# Reading a Binding Site on a VapC-Family Toxin, One Change at a Time

## The asparagine on the helix

One asparagine, on a helix of the target, makes a good place to start reading this site. Its side chain is polar but uncharged, and greasy residues lie close by, so a binder has to satisfy two kinds of chemistry at once. The target is a type II toxin-antitoxin system VapC family toxin from Fibrobacter sp.; VapC toxins are typically enzymes that cut RNA. The binder is a nanobody, a single antibody domain that makes contact mainly through three loops, CDR1, CDR2 and CDR3. Residues are numbered sequentially along each chain.

Target sequence: MATESSQKLKVYAETTFFSYLTGRLTTDRLVTYRQMLTRSWWTNVAPLCEVFVSQHVIAEAKDGDSEQADKRLSSIAGVSELDGFKPEVIELARKLIDGFAVPKTEGADALHIATAAYYGMDVLLTWNCKHMANPFTLPKTKKILEAAGFACPNVTTPERFMEDQENE

Starting design: QVQLVESGGGLVQAGGTLKLSCAASGSIGRILLMAWYRQAPGKQRELVASINGRGLILYADSVKGRFTISKDNAENTLYLRMNSLKPEDTAVYYCKALISSEGELYEYWGQGTQVTVSS

Backbone model:
Amino acid sequence: MATESSQKLKVYAETTFFSYLTGRLTTDRLVTYRQMLTRSWWTNVAPLCEVFVSQHVIAEAKDGDSEQADKRLSSIAGVSELDGFKPEVIELARKLIDGFAVPKTEGADALHIATAAYYGMDVLLTWNCKHMANPFTLPKTKKILEAAGFACPNVTTPERFMEDQENE
Amino acid sequence: QVQLVESGGGLVQAGGTLKLSCAASGSIGRILLMAWYRQAPGKQRELVASINGRGLILYADSVKGRFTISKDNAENTLYLRMNSLKPEDTAVYYCKALISSEGELYEYWGQGTQVTVSS
């Protein structure tokens, strides 16, 4: 059944989205497929949404090869920025780690989730299926966020965002 | 290998209604998204509305409340019902489909259909 959004969808796009958006084309078919999906989402969906990043996304986008970092930062330019350093966001990220929804070695992943939840994002858009869009940890993430008084965003990939559900 | 054919465009008075159709045919794989775009003379092509594979519908602010996008999955046909038309809605309307097949992503466009709204 089709779902009509009554408000403009709020989407927090974390760093892996921008990495695939601007990454060099390769001969790896899976990488290329994800790159094309990401670019298609940016072209076909983003203009109908409110897209957000945080300081955590910008900091990660600066890392690595300088040419690629410049491309990621250029694609982020003009995107609305959330304050991911609020004490409430930091504390929420700590609860995710303490509750084992995110490994303690992955503090940045916890900060992305906490930022998206704190600011009431509808979607956290990521390619990080290991620590964020992970079906084995998402129920725990949801439980911890709801216990803290926040709705859990739909943590998903560009592919899952577009995926047909009627056959499950 | 997919063909998109738009129809239903035409001339209509302001305040009027039109219904656009976009029939998809050919080797249709998994449709990830279908969308309507429009391009007015001298302007860049802009996204008007989309419906994704999960059934999520999104609209541009300029058309929200006046336009309704829908899809007939059995016939692979996309529709755009346009009510309360304004002269600023005058444009060529394009259908777009994003299709995944055998691990590849394909983007298809229709040829466009003209919508002209007179005052």
């Amino acid at each position: 059944m089709a779902t009509e959004s009554s408000q403009k969808l709020k989407v927090y796009a974390e760093t892996t989205f921008f990495s695939y958006l601007t990454g060099r084309l390769t001969t790896d078919r899976l990488v290329t497929y994800r790159q094309m999906l990401t670019r298609s989402w940016w072209t076909n969906v983003a203009p109908l949404c409110e897209v957000f990043v945080s300081q955590h996304v910008i900091a990660e986008a600066k890392d690595g090869d300088s040419e690629q970092a410049d491309k990621r930062l250029s694609s982020i330019a003009g995107v609305s920025e959330l304050d991911g350093f609020k004490p409430e966001v930091i504390e929420l990220a700590r609860k995710l780690i303490d509750g084992f929804a995110v490994p303690k070695t992955e503090g940045a992943d916890a900060l992305h989730i906490a930022t998206a939840a704190y600011y009431g994002m509808d979607v956290l858009l990521t390619w990080n299926c290991k620590h964020m869009a992970n079906p084995f940890t998402l129920p725990k993430t949801k439980k911890i966020l709801e216990a803290a008084g926040f709705a859990c965003p739909n943590v998903t990939t560009p592919e899952r965002f577009m995926e047909d559900q009627e056959n499950e | 290998q997919v063909q998109l054919v738009e129809s239903g465009g035409g001339l209509v008075q302001a305040g009027g209604t039109l219904k656009l159709s976009c029939a998809a045919s050919g080797s249709i794989g998994r449709i990830l998204l279908m969308a309507w775009y429009r391009q007015a003379p001298g302007k860049q092509r802009e996204l008007v509305a989309s419906i994704n594979g999960r059934g999520l519908i999104l609209y541009a602010d300029s058309v929200k409340g006046r336009f309704t996008i829908s899809k007939d999955n059995a016939e692979n046909t996309l529709y755009l019902r346009m009510n309360s038309l304004k002269p600023e809605d005058t444009a060529v309307y394009y259908c777009k489909a994003l299709i995944s097949s055998e691990g590849e992503l394909y983007e298809y466009w229709g040829q466009g259909t003209q919508v002209t709204v007179s005052s």

The asparagine is target Asn44. In the starting design, four binder residues meet it: Leu33, Tyr37, Leu47 and Lys96. Around it, CDR2 runs along target Leu9, Leu48 and the stretch from Arg160 to Gln165, while CDR3 reaches toward target Tyr33, Met36 and Leu37.

The structures and the rankings below all come from computer prediction, and none has been tested at the bench. Each design makes one change to the template, which is the best-ranked design so far.

## Met162 and Tyr33

Binder Leu32, in CDR1, packs against target Met162. What happens with Leu32 to Asp, which puts a negative charge in place of a greasy side chain?

Result: the change is predicted to be severely damaging, and the template stays as it is. Leu32 has a greasy partner in Met162, but with Asp32 the model no longer places the side chain reliably against the target. A likely reason is that a charged group is a poor match for methionine.

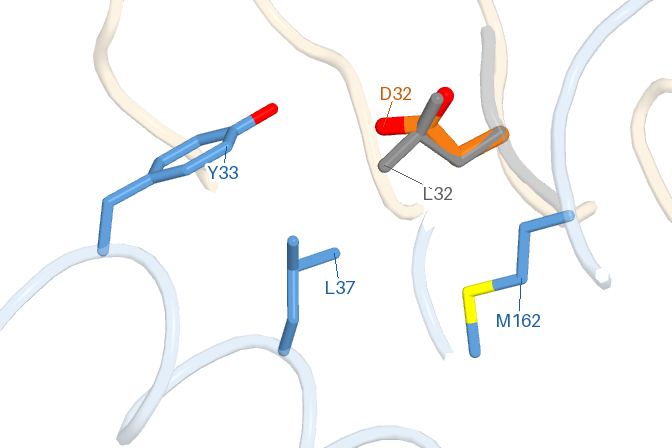
Close-up of Leu32 to Asp, the variant laid onto the earlier design's pose, with the old side chain gray, the new one orange and target residues Tyr33, Leu37 and Met162 blue. These views use one predicted model apiece and draw its polar contacts as dashes; the text counts only contacts that most of the models share.

Binder Gly103 sits in CDR3 near target Tyr33. Glycine has no side chain to offer. What does Gly103 to Leu do?

Result: this design ranks far higher, so Leu103 joins the template. Gly103 makes only slight contact with Tyr33, whereas Leu103 packs firmly against it. The gain probably comes from giving the aromatic ring a greasy surface to rest on.

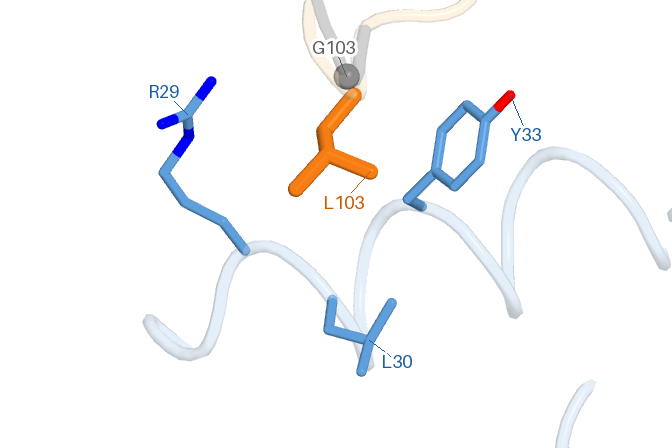
Close-up of Gly103 to Leu, with target residues Arg29, Leu30 and Tyr33.

## CDR2 beside the first residues, and Tyr33 again

Binder Ile57, in CDR2, packs on target Ala2, close to the start of the target chain. How does the design fare with Ile57 to Lys, a swap of a greasy side chain for a long, positively charged one?

Result: the change is expected to help, and Lys57 is carried forward. The contacts do not show why. Ile57 has its packing on Ala2, while Lys57 settles into no lasting contact with the target at all.

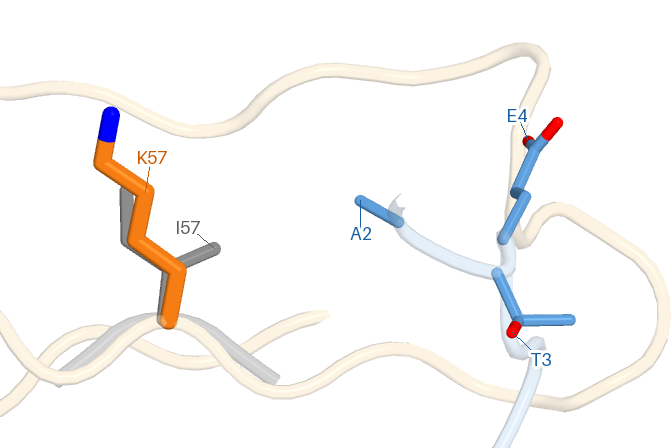
Close-up of Ile57 to Lys, with target residues Ala2, Thr3 and Glu4.

Back in CDR3, binder Ser100 hydrogen-bonds to target Tyr33. Is Ser100 to Leu, which gives up the hydroxyl for more greasy surface, a good trade?

Result: it is predicted to be damaging, so Ser100 remains. Leu100 packs on Tyr33 but cannot make the side-chain hydrogen bond, and binder Leu32 also loses its packing on Met162. The lost polar contact may matter more here than the added greasy one.

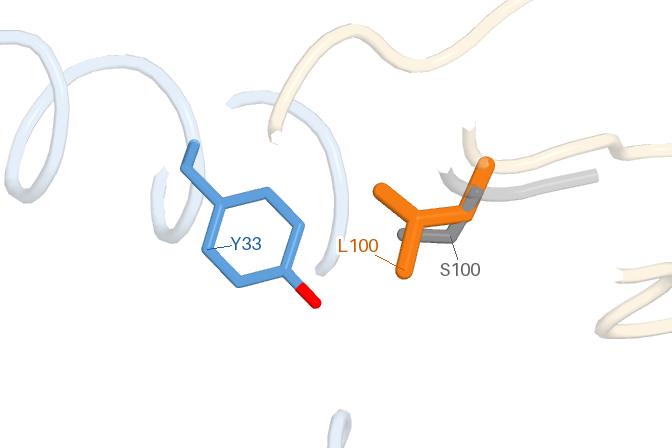
Close-up of Ser100 to Leu, with target residue Tyr33.

Binder Tyr59, at the end of CDR2, lies near target Lys8 and Leu48. What is the effect of Tyr59 to Ala, which removes nearly the whole side chain?

Result: the change is predicted to be tolerated, ranking about level with the template, which keeps Tyr59. The tyrosine makes only light contact with Lys8 and Leu48, and Ala59 still grazes Leu48. With so little contact to begin with, there is probably little to lose.

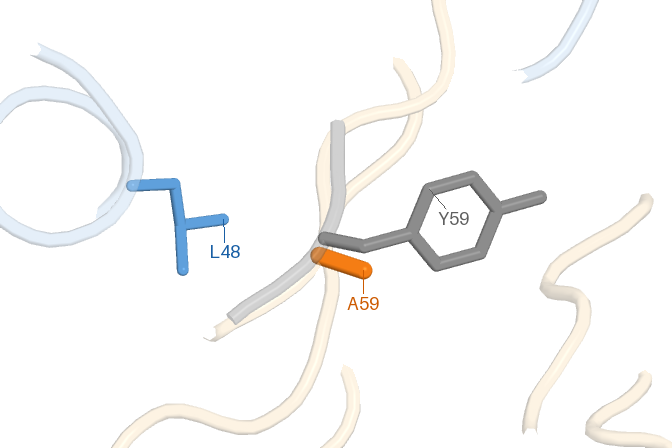
Close-up of Tyr59 to Ala, with target residue Leu48.

## Ser40 and the loop from Glu163

Binder Leu98, in CDR3, packs on target Ser40 and Met162. What follows from Leu98 to Lys, which is longer and carries a positive charge?

Result: this design ranks far lower, and Leu98 stays in the template. Lys98 touches Ser40 and Asn44 only lightly and loses Met162. Nearby, binder Lys96 no longer packs on Asn44. A charged side chain is probably a poor replacement for a greasy one beside methionine.

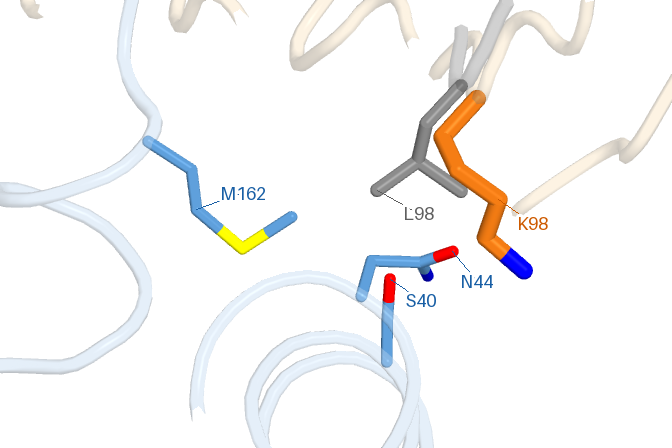
Close-up of Leu98 to Lys, with target residues Ser40, Asn44 and Met162.

Binder Arg54, in CDR2, lies by the target loop that includes Glu163 and Gln165. How does Arg54 to His, a shorter side chain with a ring, compare?

Result: the two are predicted to be nearly equal, and the template is unchanged. In the template Arg54 makes only loose contact with Arg160, Glu163 and Gln165. His54 appears busier: its side chain hydrogen-bonds to the backbone of Arg160 and Glu163, and it both hydrogen-bonds to and packs on Gln165. Those extra contacts bring no visible gain, and the model does not show why.

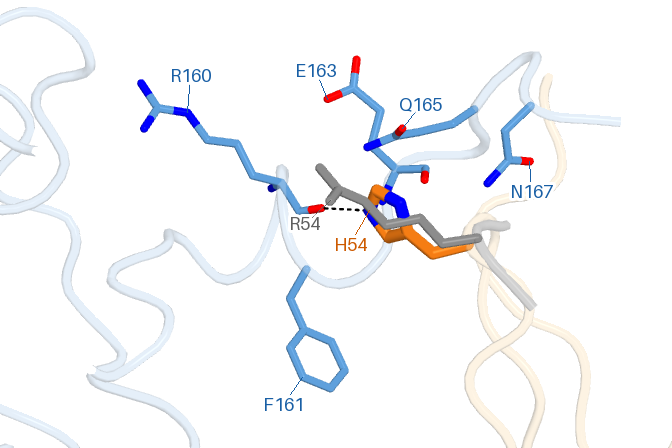
Close-up of Arg54 to His, with target residues Arg160, Phe161, Glu163, Gln165 and Asn167.

Binder Arg30, in CDR1, packs on target Glu163 and forms a salt bridge with it. What does Arg30 to Tyr do, giving up the positive charge for an aromatic ring with a hydroxyl?

Result: the change is predicted to be tolerated, with no real shift in rank, and Arg30 stays. Tyr30 still packs on Glu163, and in place of the salt bridge its side chain hydrogen-bonds to the backbone of Asp164. One polar contact may roughly make up for the other.

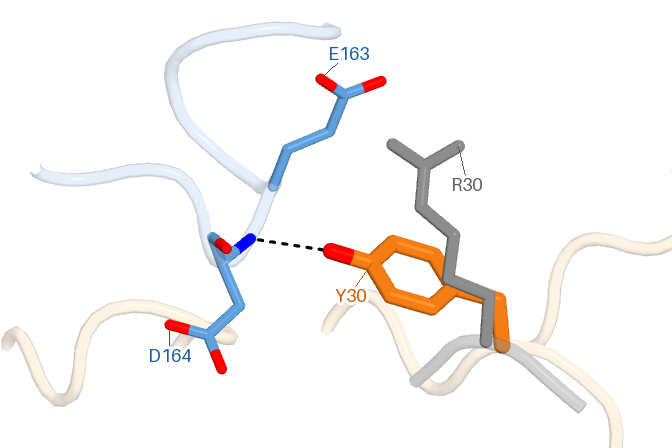
Close-up of Arg30 to Tyr, with target residues Glu163 and Asp164.

## The middle of CDR2 and Lys96

Binder Ser50 sits at the start of CDR2, lightly touching target Asn44 and Leu48. What comes of Ser50 to Phe, a much larger, greasy side chain?

Result: the change is expected to hurt badly, so the serine is kept. Phe50 does find greasy partners, packing on Val45 and Phe161. Elsewhere, though, binder Asp61 loses its packing on Lys8 and binder Lys64 its packing on Ser6. The bulk of the ring probably disturbs the fit around it.

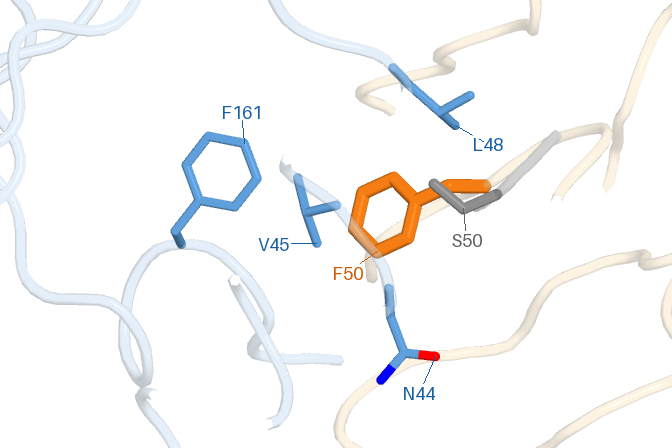
Close-up of Ser50 to Phe, with target residues Asn44, Val45, Leu48 and Phe161.

Binder Leu56, further along CDR2, packs on target Phe161. How does Leu56 to Asp, with its negative charge, rank?

Result: it ranks lower, and Leu56 remains. Asp56 has no lasting contact with the target. Binder Arg30 gains a hydrogen bond to Tyr33, but this does not rescue the design. A charged group is likely a poor partner for phenylalanine.

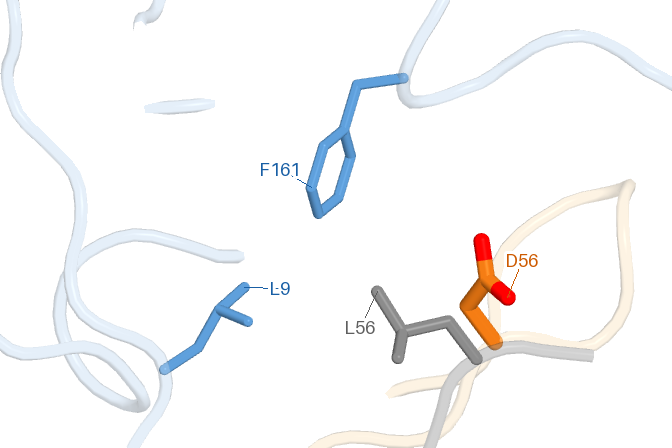
Close-up of Leu56 to Asp, with target residues Leu9 and Phe161.

Binder Leu58 packs on target Leu9 and Leu48. Leu58 to Trp keeps the greasy character and adds a good deal of size. Is there room?

Result: the change is predicted to be severely damaging, and the template keeps Leu58. The model gives Trp58 no dependable position against the target. Since tryptophan is also greasy, its size is the likelier problem.

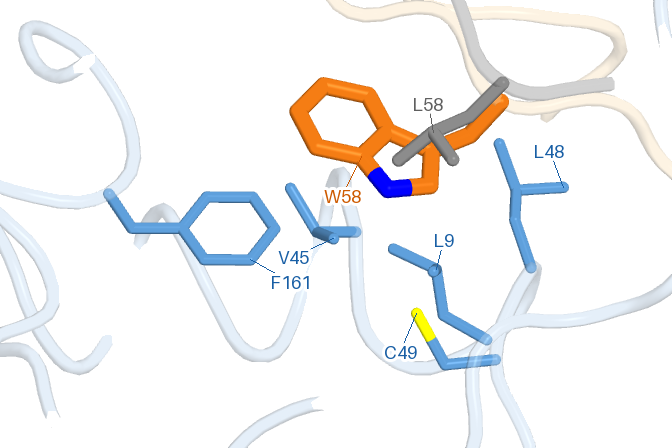
Close-up of Leu58 to Trp, with target residues Leu9, Val45, Leu48, Cys49 and Phe161.

Binder Lys96, in CDR3, hydrogen-bonds to target Asn44 and packs on it. What does Lys96 to Thr do, keeping a polar group on a much shorter side chain?

Result: this design falls far below the template, and Lys96 stays. Thr96 holds no lasting contact, so both the hydrogen bond and the packing are gone. Threonine is probably too short to replace lysine here.

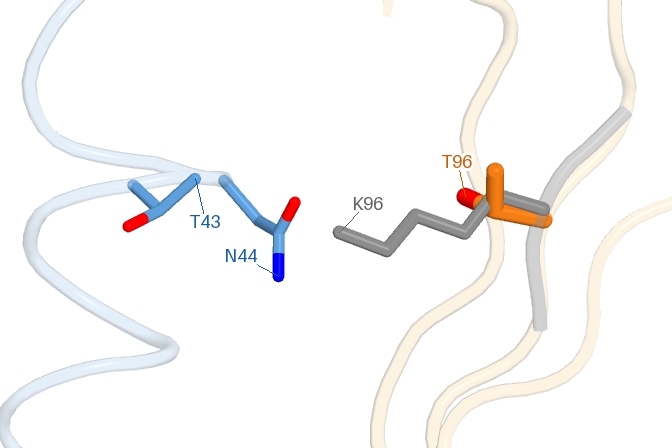
Close-up of Lys96 to Thr, with target residues Thr43 and Asn44.

## Phe161, Leu48 and the outer contacts

The side chain of binder Asn52, in CDR2, hydrogen-bonds to the backbone of target Phe161. How does Asn52 to Thr, which brings a methyl group along with its hydroxyl, change the picture?

Result: the change is predicted to be advantageous, and Thr52 enters the template. Thr52 gives up that hydrogen bond and packs on Phe161 and Met162. Binder Ser50 also gains a side-chain hydrogen bond to the backbone of Asn44. Threonine's methyl group probably suits these greasy neighbours better.

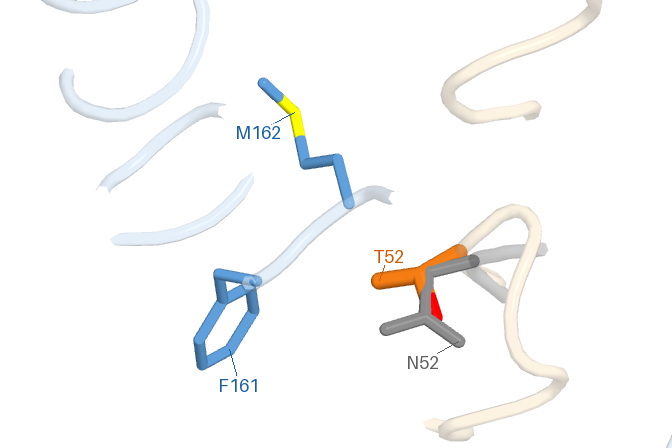
Close-up of Asn52 to Thr, with target residues Phe161 and Met162.

Binder Leu58 comes up again, still packed on target Leu9 and Leu48. What about Leu58 to Glu, a side chain of more modest size than tryptophan, but charged?

Result: this too is expected to hurt badly, and the leucine stays. Glu58 keeps its packing on Leu48 but loses Leu9. Ser50 loses its hydrogen bond to Asn44, and Asp61 its packing on Lys8. Here the charge, set among leucines, is the likely fault.

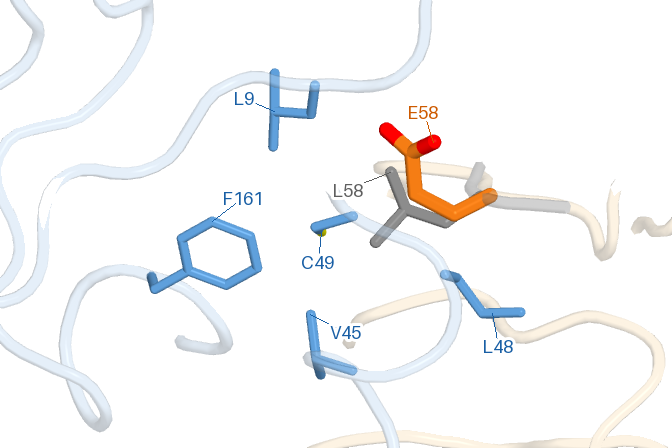
Close-up of Leu58 to Glu, with target residues Leu9, Val45, Leu48, Cys49 and Phe161.

Binder Ile31, in CDR1, brushes target Asp164. What does Ile31 to Val, a trim of one carbon, do?

Result: almost nothing, by prediction; the change is tolerated and the template stands. Val31 loses the faint touch on Asp164, a contact too slight to count for much.

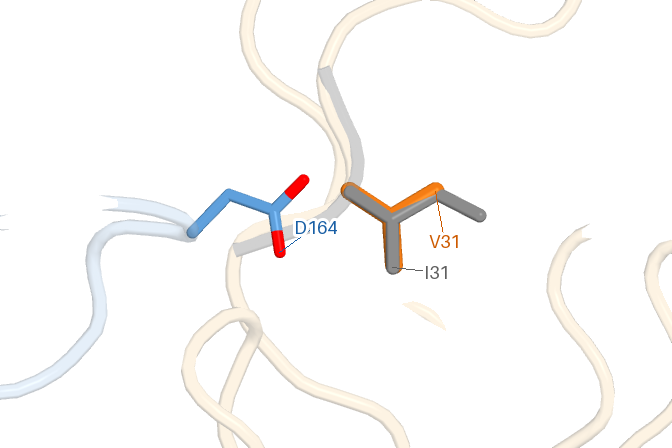
Close-up of Ile31 to Val, with target residue Asp164.

Binder Ser100 still hydrogen-bonds to target Tyr33. Ser100 to Thr keeps the hydroxyl and adds a methyl group. Does the addition matter?

Result: the design ranks level with the template, which keeps Ser100. Thr100 holds the hydrogen bond and packs on Tyr33 as well. Leu100 packs there without the bond and ranks lower, which suggests that the hydroxyl is the part worth keeping.

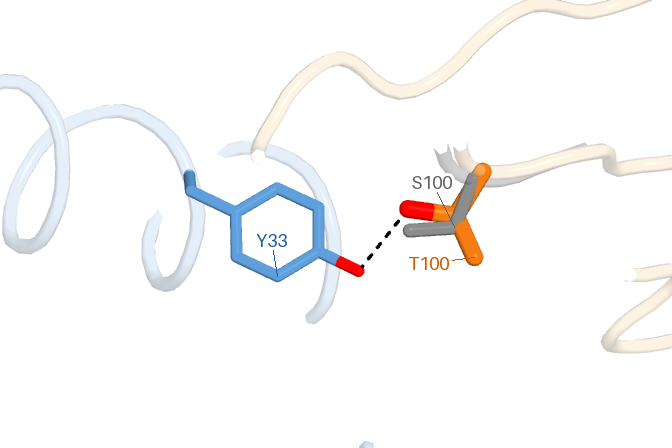
Close-up of Ser100 to Thr, with target residue Tyr33.

## What this target wants from a binder

The best design overall carries three changes from the start: Asn52 to Thr, Ile57 to Lys and Gly103 to Leu. It is predicted to rank far above the starting design.

Final design: QVQLVESGGGLVQAGGTLKLSCAASGSIGRILLMAWYRQAPGKQRELVASITGRGLKLYADSVKGRFTISKDNAENTLYLRMNSLKPEDTAVYYCKALISSELELYEYWGQGTQVTVSS

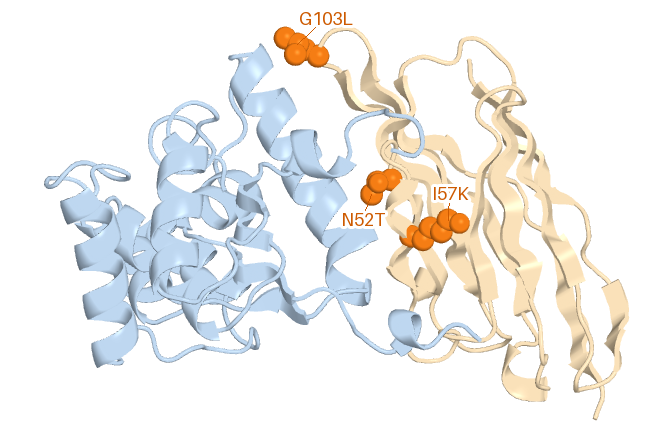
The whole final complex, with the target pale blue, the binder pale orange and the side chains that differ from the start shown as orange spheres.

The predictions favor a mostly greasy binding surface with a few well-placed polar contacts. Binder positions 32, 56, 58 and 98 call for leucine over the charged side chains tried there, and position 58 also appears to have no room for tryptophan. Leucine at 103 suits target Tyr33, and threonine at 52 suits Phe161 and Met162.

Among the polar positions, Lys96 serves Asn44 and needs its length, while position 100 does best with a small side chain bearing a hydroxyl, facing Tyr33. Position 50 favors a small serine over a bulky phenylalanine. Lysine at 57 is favored too, for reasons the contacts leave open.

Positions 30, 31, 54 and 59 tolerate the single changes tried, so they offer some freedom. The main things to avoid are charge against the greasy patches, bulk where the fit is close, and trading away the polar contacts to Asn44 and Tyr33. A new contact is not a gain in itself: Phe50 and His54 both make more of them, and neither ranks higher.